Editing a minibinder against ribonuclease VapC

The target is ribonuclease VapC from Verrucomicrobiales.

Target sequence: MSFKILPDTSAWISFFRDATDETGLKLRKLIELEADIYLCGPIVTEVLQGIRHDKDYKKILKLFELPDYFVMDCEVYEYAAEIYRGCRAKGFTIRSTMDCLIAATAITQDAHLLHQDRDYESIARVFPLKIW

Starting binder: SKQARIAEALAMLRDDINDNPPAIVQILRLLLSLIKKEVRRERASPSSSGETEREVREFLREVIRIARELLRKTDDPRIRDVLEEMIREAERLL

The predicted pose of the binder on its target:
Amino acid sequence: MSFKILPDTSAWISFFRDATDETGLKLRKLIELEADIYLCGPIVTEVLQGIRHDKDYKKILKLFELPDYFVMDCEVYEYAAEIYRGCRAKGFTIRSTMDCLIAATAITQDAHLLHQDRDYESIARVFPLKIW
Amino acid sequence: SKQARIAEALAMLRDDINDNPPAIVQILRLLLSLIKKEVRRERASPSSSGETEREVREFLREVIRIARELLRKTDDPRIRDVLEEMIREAERLL
């Protein structure tokens, strides 16, 4: 059985730093198991904007050309707004619009999100977000 | 094309070997996983020209070359085990 995996921003940062945190190790294992790894626009933007050294920026830019991308459309944008509003109605204020966009993308694409941000756990309590 | 992007990434990694940047081994592992995906696609539905098969075999050989060069630069037995396994995996697919 092959699952679509969407590693969030923190997973990629840990992976590129060769860090030993739980999320970085999970991404390494998923790559070793040849999981179906995807990117999406918000994740790429967040990772790239955090890179301080131009040499590292250029390398990661080229590497991010390789995985397949989930493409967003109006349905995803509208669903991201629904996620924010639905979570708020249940007492969960999601701090980042990007988290809502990423969650909407993962749900609509039937992908598992690899993350270490508690806002995604809040989203998963209200919406059918699959967590890896 | 996906093949052109893979070739470019391998060339970038080859240029970086002497700098031994952080995560170079993990990036090579990522590239190998993507190459293996292309190998499976090609062999499940071979192109009529055979050009894609020749390309993916050359990518596998390049992974082996990079992994062997990295082996010469490290004494860490855990890293050496990872590199040796990548070589065996690539060799099995040739």
């Amino acid at each position: 059985m092959s699952f679509k995996i969407l590693p969030d921003t923190s997973a990629w940062i840990s992976f590129f730093r060769d860090a030993t945190d739980e999320t970085g190790l999970k991404l390494r294992k998923l790559i070793e198991l040849e999981a179906d790894i995807y990117l999406c626009g918000p994740i790429v933007t967040e990772v790239l904007q955090g890179i301080r050294h131009d040499k590292d920026y250029k390398k990661i830019l080229k590497l991010f050309e390789l995985p397949d991308y989930f493409v967003m459309d109006c349905e995803v944008y509208e669903y991201a707004a629904e996620i924010y509003r639905g979570c708020r109605a249940k007492g969960f204020t999601i701090r980042s619009t990007m988290d809502c966009l990423i969650a909407a993308t993962a749900i609509t694409q039937d992908a598992h999100l690899l993350h270490q941000d508690r806002d995604y756990e809040s989203i998963a309590r209200v919406f059918p977000l699959k967590i890896w | 094309s996906k093949q052109a992007r893979i070739a470019e990434a391998l060339a970038m990694l080859r240029d970086d070997i002497n700098d031994n940047p952080p995560a170079i081994v993990q990036i090579l592992r990522l590239l190998l996983s993507l190459i293996k995906k292309e190998v499976r696609r090609e062999r499940a539905s071979p192109s009529s020209s055979g050009e894609t098969e020749r390309e993916v075999r050359e990518f596998l050989r390049e992974v082996i070359r990079i992994a062997r060069e990295l082996l010469r630069k490290t004494d860490d037995p855990r890293i050496r085990d990872v590199l040796e396994e990548m070589i065996r995996e690539a060799e099995r697919l040739l």

Every structure and binding outcome here is a computed prediction, with no measured affinity behind it.

1. The first variant, Q26→M in the binder's second helix, came out behind the starting design in the prediction. Methionine lay against the same target residues as glutamine had, F15 and R28. Nearby, however, binder A23 lost touch with target F16 and binder L30 with target F15, while binder K37 gave up its salt bridge to target D68. Methionine has roughly glutamine's length without its polar amide, so this spot may prefer a side chain that can hydrogen bond. The starting design remained the incumbent.

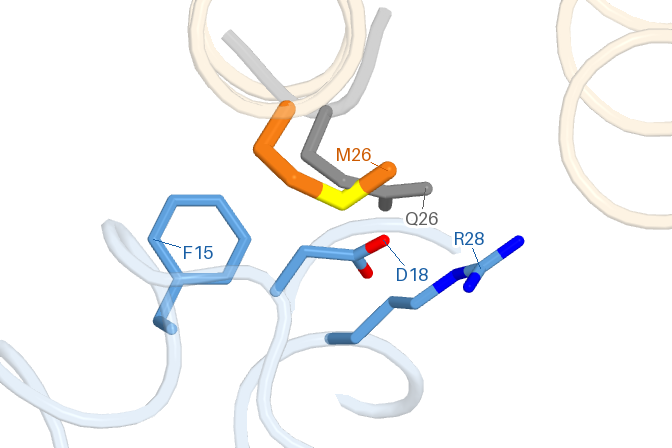
Q26→M beside target F15, D18 and R28, with the old side chain in gray, the new one in orange and target residues in blue. The close-ups each come from a single predicted structure, whose polar contacts are dashed; some don't hold up in repeat predictions, and the text doesn't count them.

2. With K2→A in the first helix, predicted affinity decreased. The lysine had formed a salt bridge with target D68, whereas alanine made no lasting contact at all. The rest of the interface shifted too: binder S33 gained a hydrogen bond to the backbone of target I31, but binder I27 and L30 came away from target F16 and F15, and the bridge from binder K37 to target D68 disappeared. A lone methyl group may be too little side chain here. The edit was dropped.

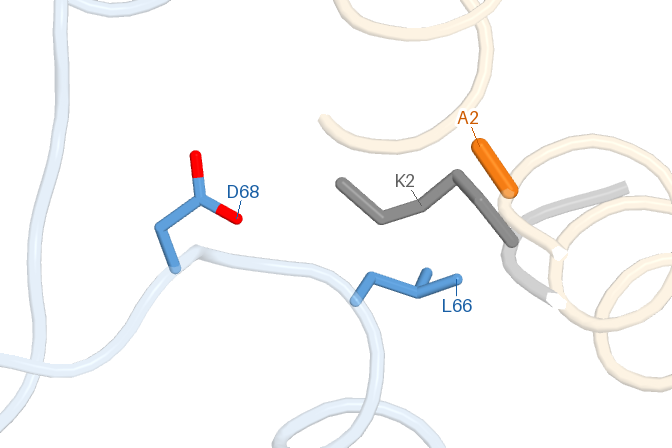
K2→A with target L66 and D68.

3. Q26→K left predicted affinity about where it was. The lysine kept contact with target F15, traded R28 for F16, and formed a salt bridge with D18 in a target loop. Binder A23 and L30 lost the same aromatic contacts as in the methionine variant, so the new charge pair plausibly made up for those losses. The incumbent did not change.

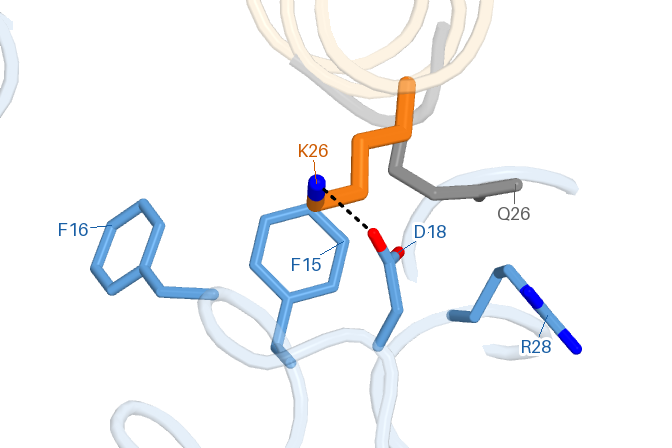
Q26→K among target F15, F16, D18 and R28.

4. I6→V, in the first helix, was inferior by the score. Both side chains only grazed target L66, so the direct contacts do not explain the drop. The differences were on the second helix, where binder A23, Q26 and L30 lost contact with target F16, R28 and F15 respectively, and binder R29 came close to the like-charged target R28. Removing a methyl group may have altered how the helices sat together. I6 was kept.

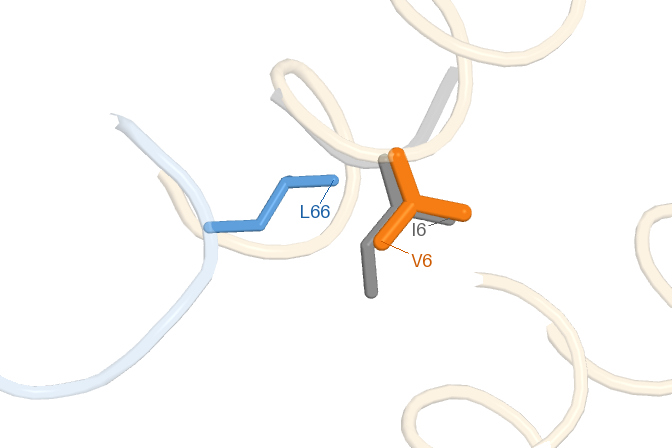
I6→V next to target L66.

5. The combination of K2→F, D19→Y, Q26→R and R29→I finished level with the incumbent in the prediction. Binder F2 rested on target L66 in place of the old salt bridge to D68. In the loop after the first helix, Y19 leaned against target K55 instead of pairing with its charge, and binder D16 picked up a salt bridge to that lysine. R26 stayed by target F15 and bridged to D18, much as lysine had, while I29 touched target R28 rather than I31 and E32. Gains and losses may have cancelled, but the edits cannot be judged separately here. None was carried forward.

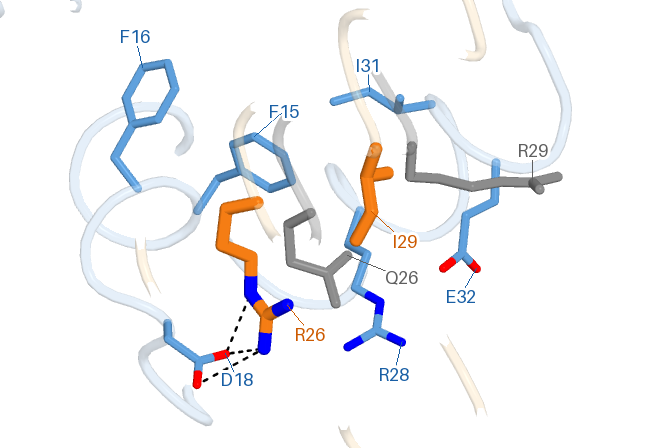
Q26→R and R29→I with target F15, F16, D18, R28, I31 and E32.

6. L30→K, in the second helix, increased predicted affinity. Leucine had touched target F15 and I31, and lysine lay between I31 and L63. A charged residue looks odd among such greasy neighbours, but most of a lysine is hydrocarbon chain, and its extra reach probably helped it span the two target helices. The binder's first helix also settled differently. E8 came up against target K62 and away from the like-charged E65, and L13 met target K59, although K2 lost its bridge to target D68 and R5 left target E65. This variant became the incumbent.

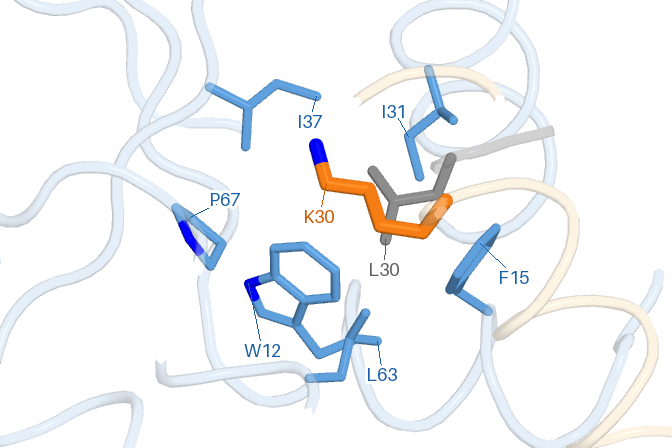
L30→K with target W12, F15, I31, I37, L63 and P67.

7. S33→A, a turn further along the same helix, came out far behind in the prediction. In the incumbent, the serine hydroxyl hydrogen bonded to the backbone of target I31. Alanine could still touch that residue but had nothing to bond with, and binder D16 also lost a contact with target K55. Backbone groups near the end of a helix often lack a partner within their own chain, so the serine probably satisfied one and helped fix the binder's position. S33 stayed.

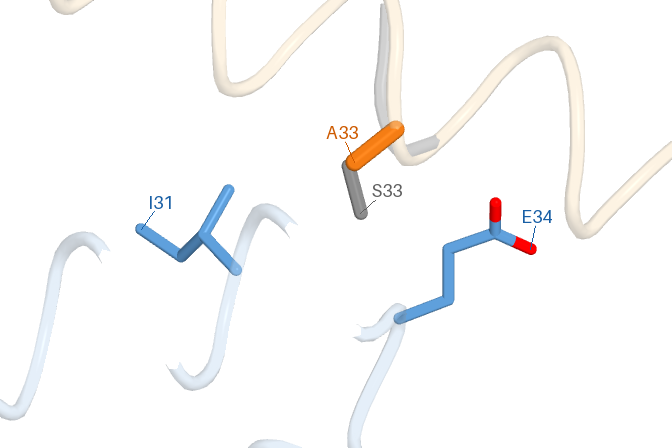
S33→A near target I31 and E34.

8. Predicted affinity decreased sharply with V82→R in the fourth helix. The valine had no regular contact with the target. Arginine reached across to form a salt bridge with target D18, but this also pressed it against the positively charged target R28. Elsewhere, binder K2 lost both its contact with target L66 and its hydrogen bond to that residue's backbone, and binder E8 moved from target K62 toward E65. Charge repulsion, or the loss of a valine that supported the binder's own fold, could have outweighed the new bridge. The edit was discarded.

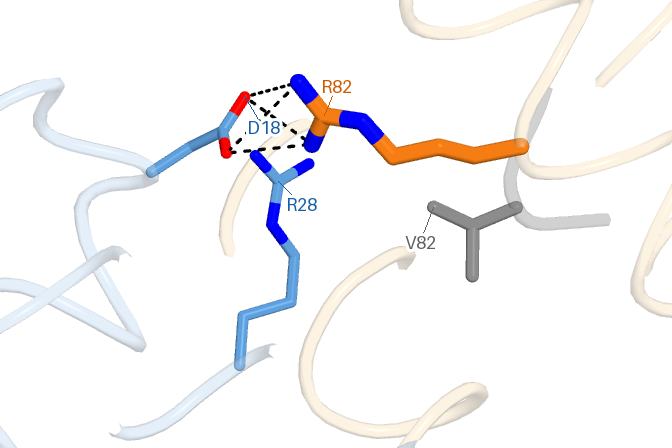
V82→R with target D18 and R28, the old binder laid onto the new pose.

9. A variant carrying M12→V, A23→L, I24→D and R29→T was superior by the score. Where binder A23 had only brushed target F16 and D56, leucine made firm contact with both and with I60. Binder I24 had rested against target K59, and aspartate turned that into a salt bridge. T29 gave up the arginine's bridge to target E32, but also removed a positive charge from beside target R28. Binder V12 kept the methionine's contact with target K62 and lost the one with K58. In addition, binder D16 gained a backbone hydrogen bond with target K59, and binder D19 bridged to target K55. Better filling and better charge matching are both reasonable explanations, though no edit was tested alone. All four went into the new incumbent.

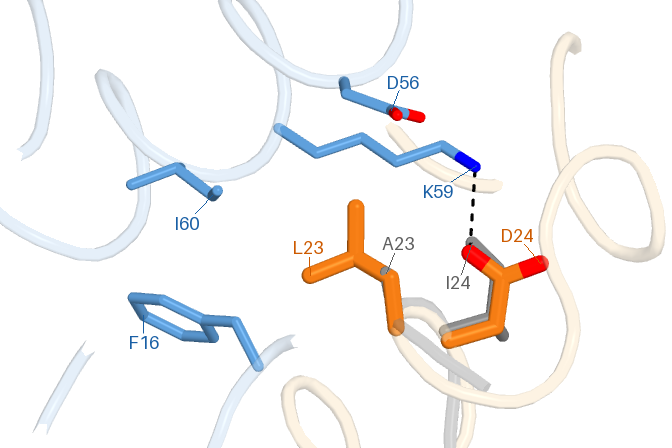
A23→L and I24→D facing target F16, D56, K59 and I60.

10. D16→L, S33→A, R40→K and E58→R together fell far behind in the prediction. The complex could not be modelled with confidence, so only the old contacts can be described. Binder D16 had sat among target K55, K58 and K59, with a salt bridge to K58 that leucine cannot make. Binder S33 had supplied the hydrogen bond to target I31, R40 had paired with target E34, and E58 in the binder's third helix had stayed clear of the target. S33→A had already been costly alone, making it a likely contributor, while the share of the others could not be read from this variant. The incumbent stood.

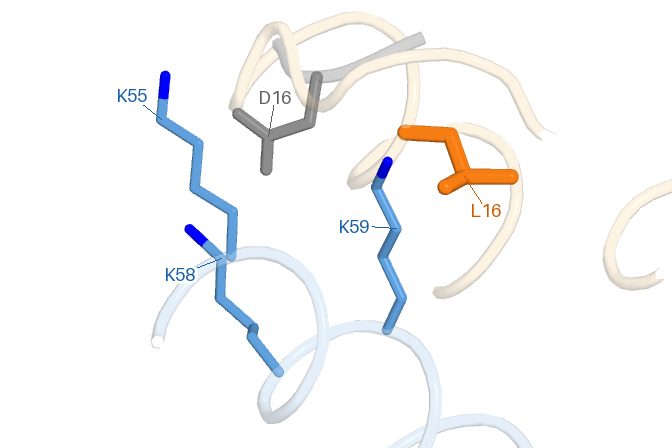
D16→L with target K55, K58 and K59, the variant laid onto the earlier design's pose.

11. Q26→W produced a large decrease in predicted affinity. By this stage the glutamine was hydrogen bonded to the backbone of target F15 and to target D18 and R28. Tryptophan lay against F15 and R28 but kept none of those bonds, and binder K37 lost its salt bridge to target D36. Taken with the earlier methionine, lysine and arginine variants, this suggests that the site wants a flexible side chain with a polar tip, for which hydrophobic bulk is a poor substitute. Q26 was retained.

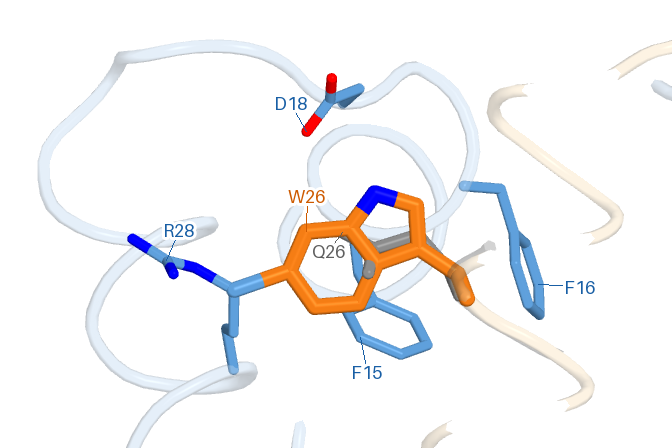
Q26→W among target F15, F16, D18 and R28.

12. K2→I made no real difference to the score. The lysine had been lying against target L66 and hydrogen bonding to its backbone, while isoleucine made only a glancing contact with it. That hydrogen bond therefore seemed to be worth little. The contacts do not make clear why isoleucine was tolerated when alanine was not, though the two were tried on different incumbents. K2 remained.

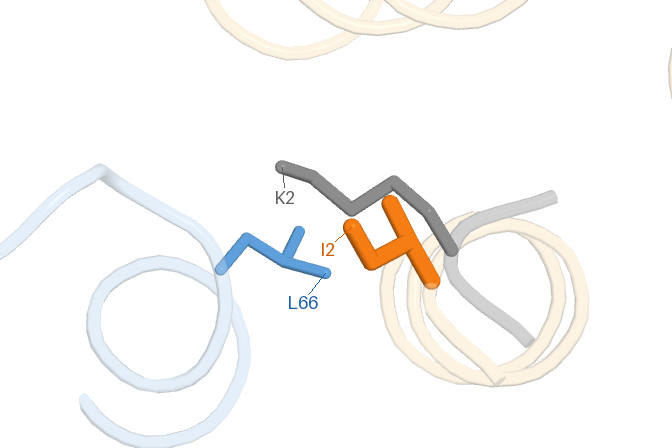
K2→I next to target L66.

13. K30→R was about even with the incumbent in the prediction. Arginine preserved the contacts with target I31 and L63 and extended to target I37, and binder I27 gained contact with target I60 and L63. The two long, positively charged side chains appeared interchangeable, and the added contacts brought no clear benefit. The edit was not adopted.

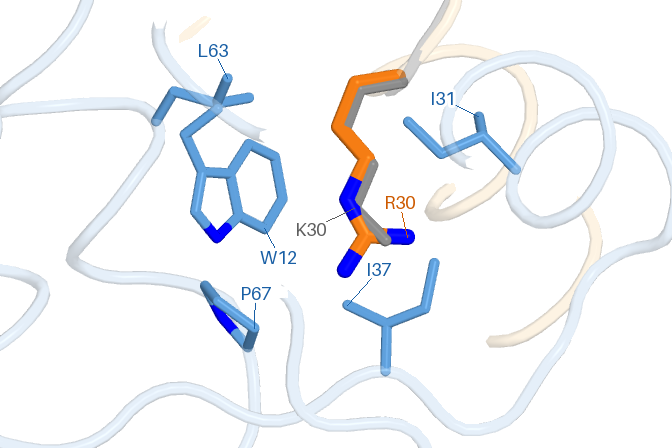
K30→R with target W12, I31, I37, L63 and P67.

14. With K2→F, this time alone, predicted affinity was essentially unchanged. Phenylalanine sat against target L66, as it had in variant 5, but could not replace lysine's hydrogen bond to the backbone. Since lysine, isoleucine and phenylalanine all scored alike, this end of the interface seemed to accept quite different larger side chains. The incumbent kept its lysine.

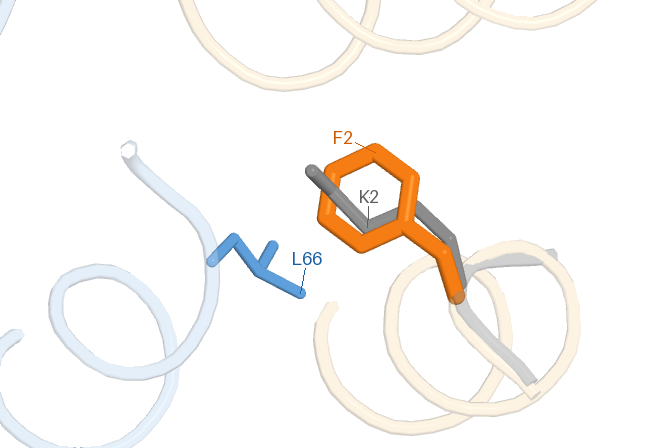
K2→F next to target L66.

15. K37→T, late in the second helix, neither gained nor lost ground in the prediction. The lysine had engaged a target loop, lying along E34, hydrogen bonding to the backbone of A35 and forming a salt bridge with D36. Threonine only skimmed E34, while binder T29 gained contact with target R28. Exposed polar interactions compete with water and restrict a flexible side chain, which may be why losing them cost so little. K37 was left in place.

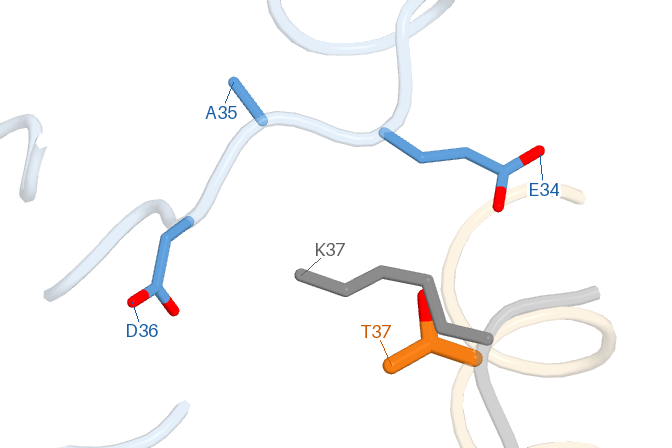
K37→T by target E34, A35 and D36.

16. K30→Y came out ahead in the prediction. Tyrosine held on to target I31 and L63 and added W12 and P67, while binder I27 gained contact with target L63 and binder T29 with target R28. A broad aromatic ring suits a hollow lined with tryptophan, proline and aliphatic side chains. Across this position, leucine scored below lysine, arginine matched lysine, and tyrosine beat it. The likeliest reading is that the site rewarded reach and filling, with no need for a positive charge. The Y30 variant became the incumbent.

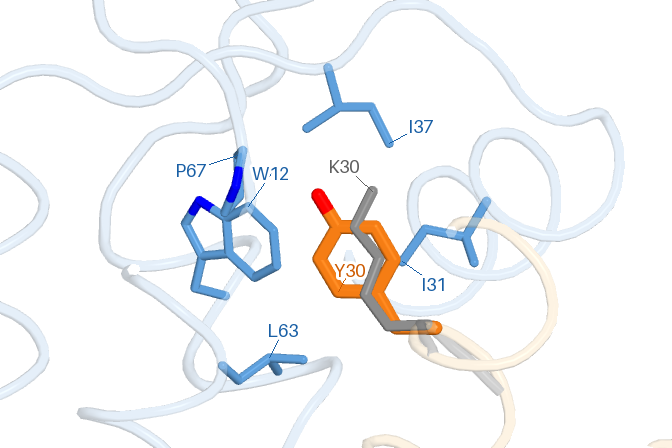
K30→Y with target W12, I31, I37, L63 and P67.

17. R40→K tied with the incumbent by the score. Both side chains formed a salt bridge with target E34, so either positive group appeared adequate at this edge of the interface. That also makes this edit an unlikely cause of the drop in variant 10. R40 was kept.

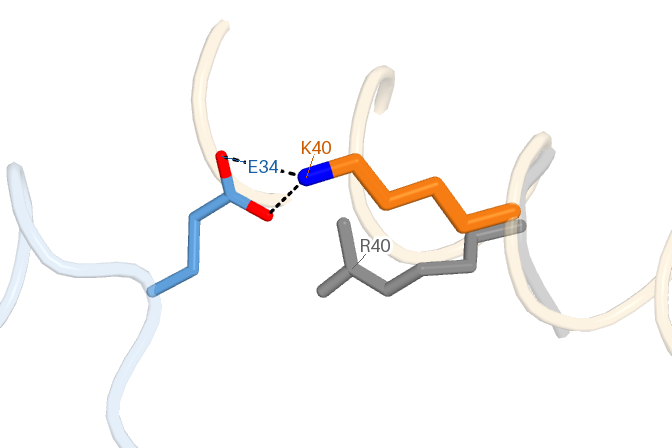
R40→K beside target E34.

The best design overall was variant 16, which differed from the start by M12→V, A23→L, I24→D, R29→T and L30→Y. Its predicted affinity was far higher than the starting binder's, and its interface was modelled with confidence.

Final binder: SKQARIAEALAVLRDDINDNPPLDVQILTYLLSLIKKEVRRERASPSSSGETEREVREFLREVIRIARELLRKTDDPRIRDVLEEMIREAERLL

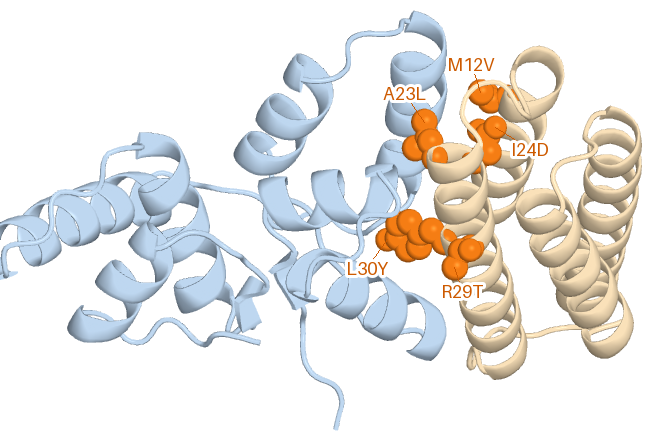
The final complex, with the target in pale blue, the binder in pale orange and the side chains that differ from the start as orange spheres.

Against this target, the predictions favor a second helix that combines hydrophobic filling with well-placed hydrogen bonds. Binder position 30 did best with a large aromatic residue among target W12, I31, L63 and P67, supported by binder I27, L31 and L34 along target L63 and L66. Position 33 favors a small hydroxyl side chain for the backbone of target I31, and position 26 a flexible polar one near target F15, D18 and R28.

The favored design also puts leucine at binder position 23 against target F16 and I60, and sets acidic binder residues E8, D16, D19 and D24 opposite target K55, K59 and K62. These choices are less certain, as none was isolated. Binder positions 2, 37 and 40 tolerated some substitution without predicted gain.

The predictions argue against removing the hydroxyl at binder position 33, using methionine or tryptophan at 26, introducing arginine at 82 beside target R28, or trimming positions 2 and 6 to alanine and valine respectively.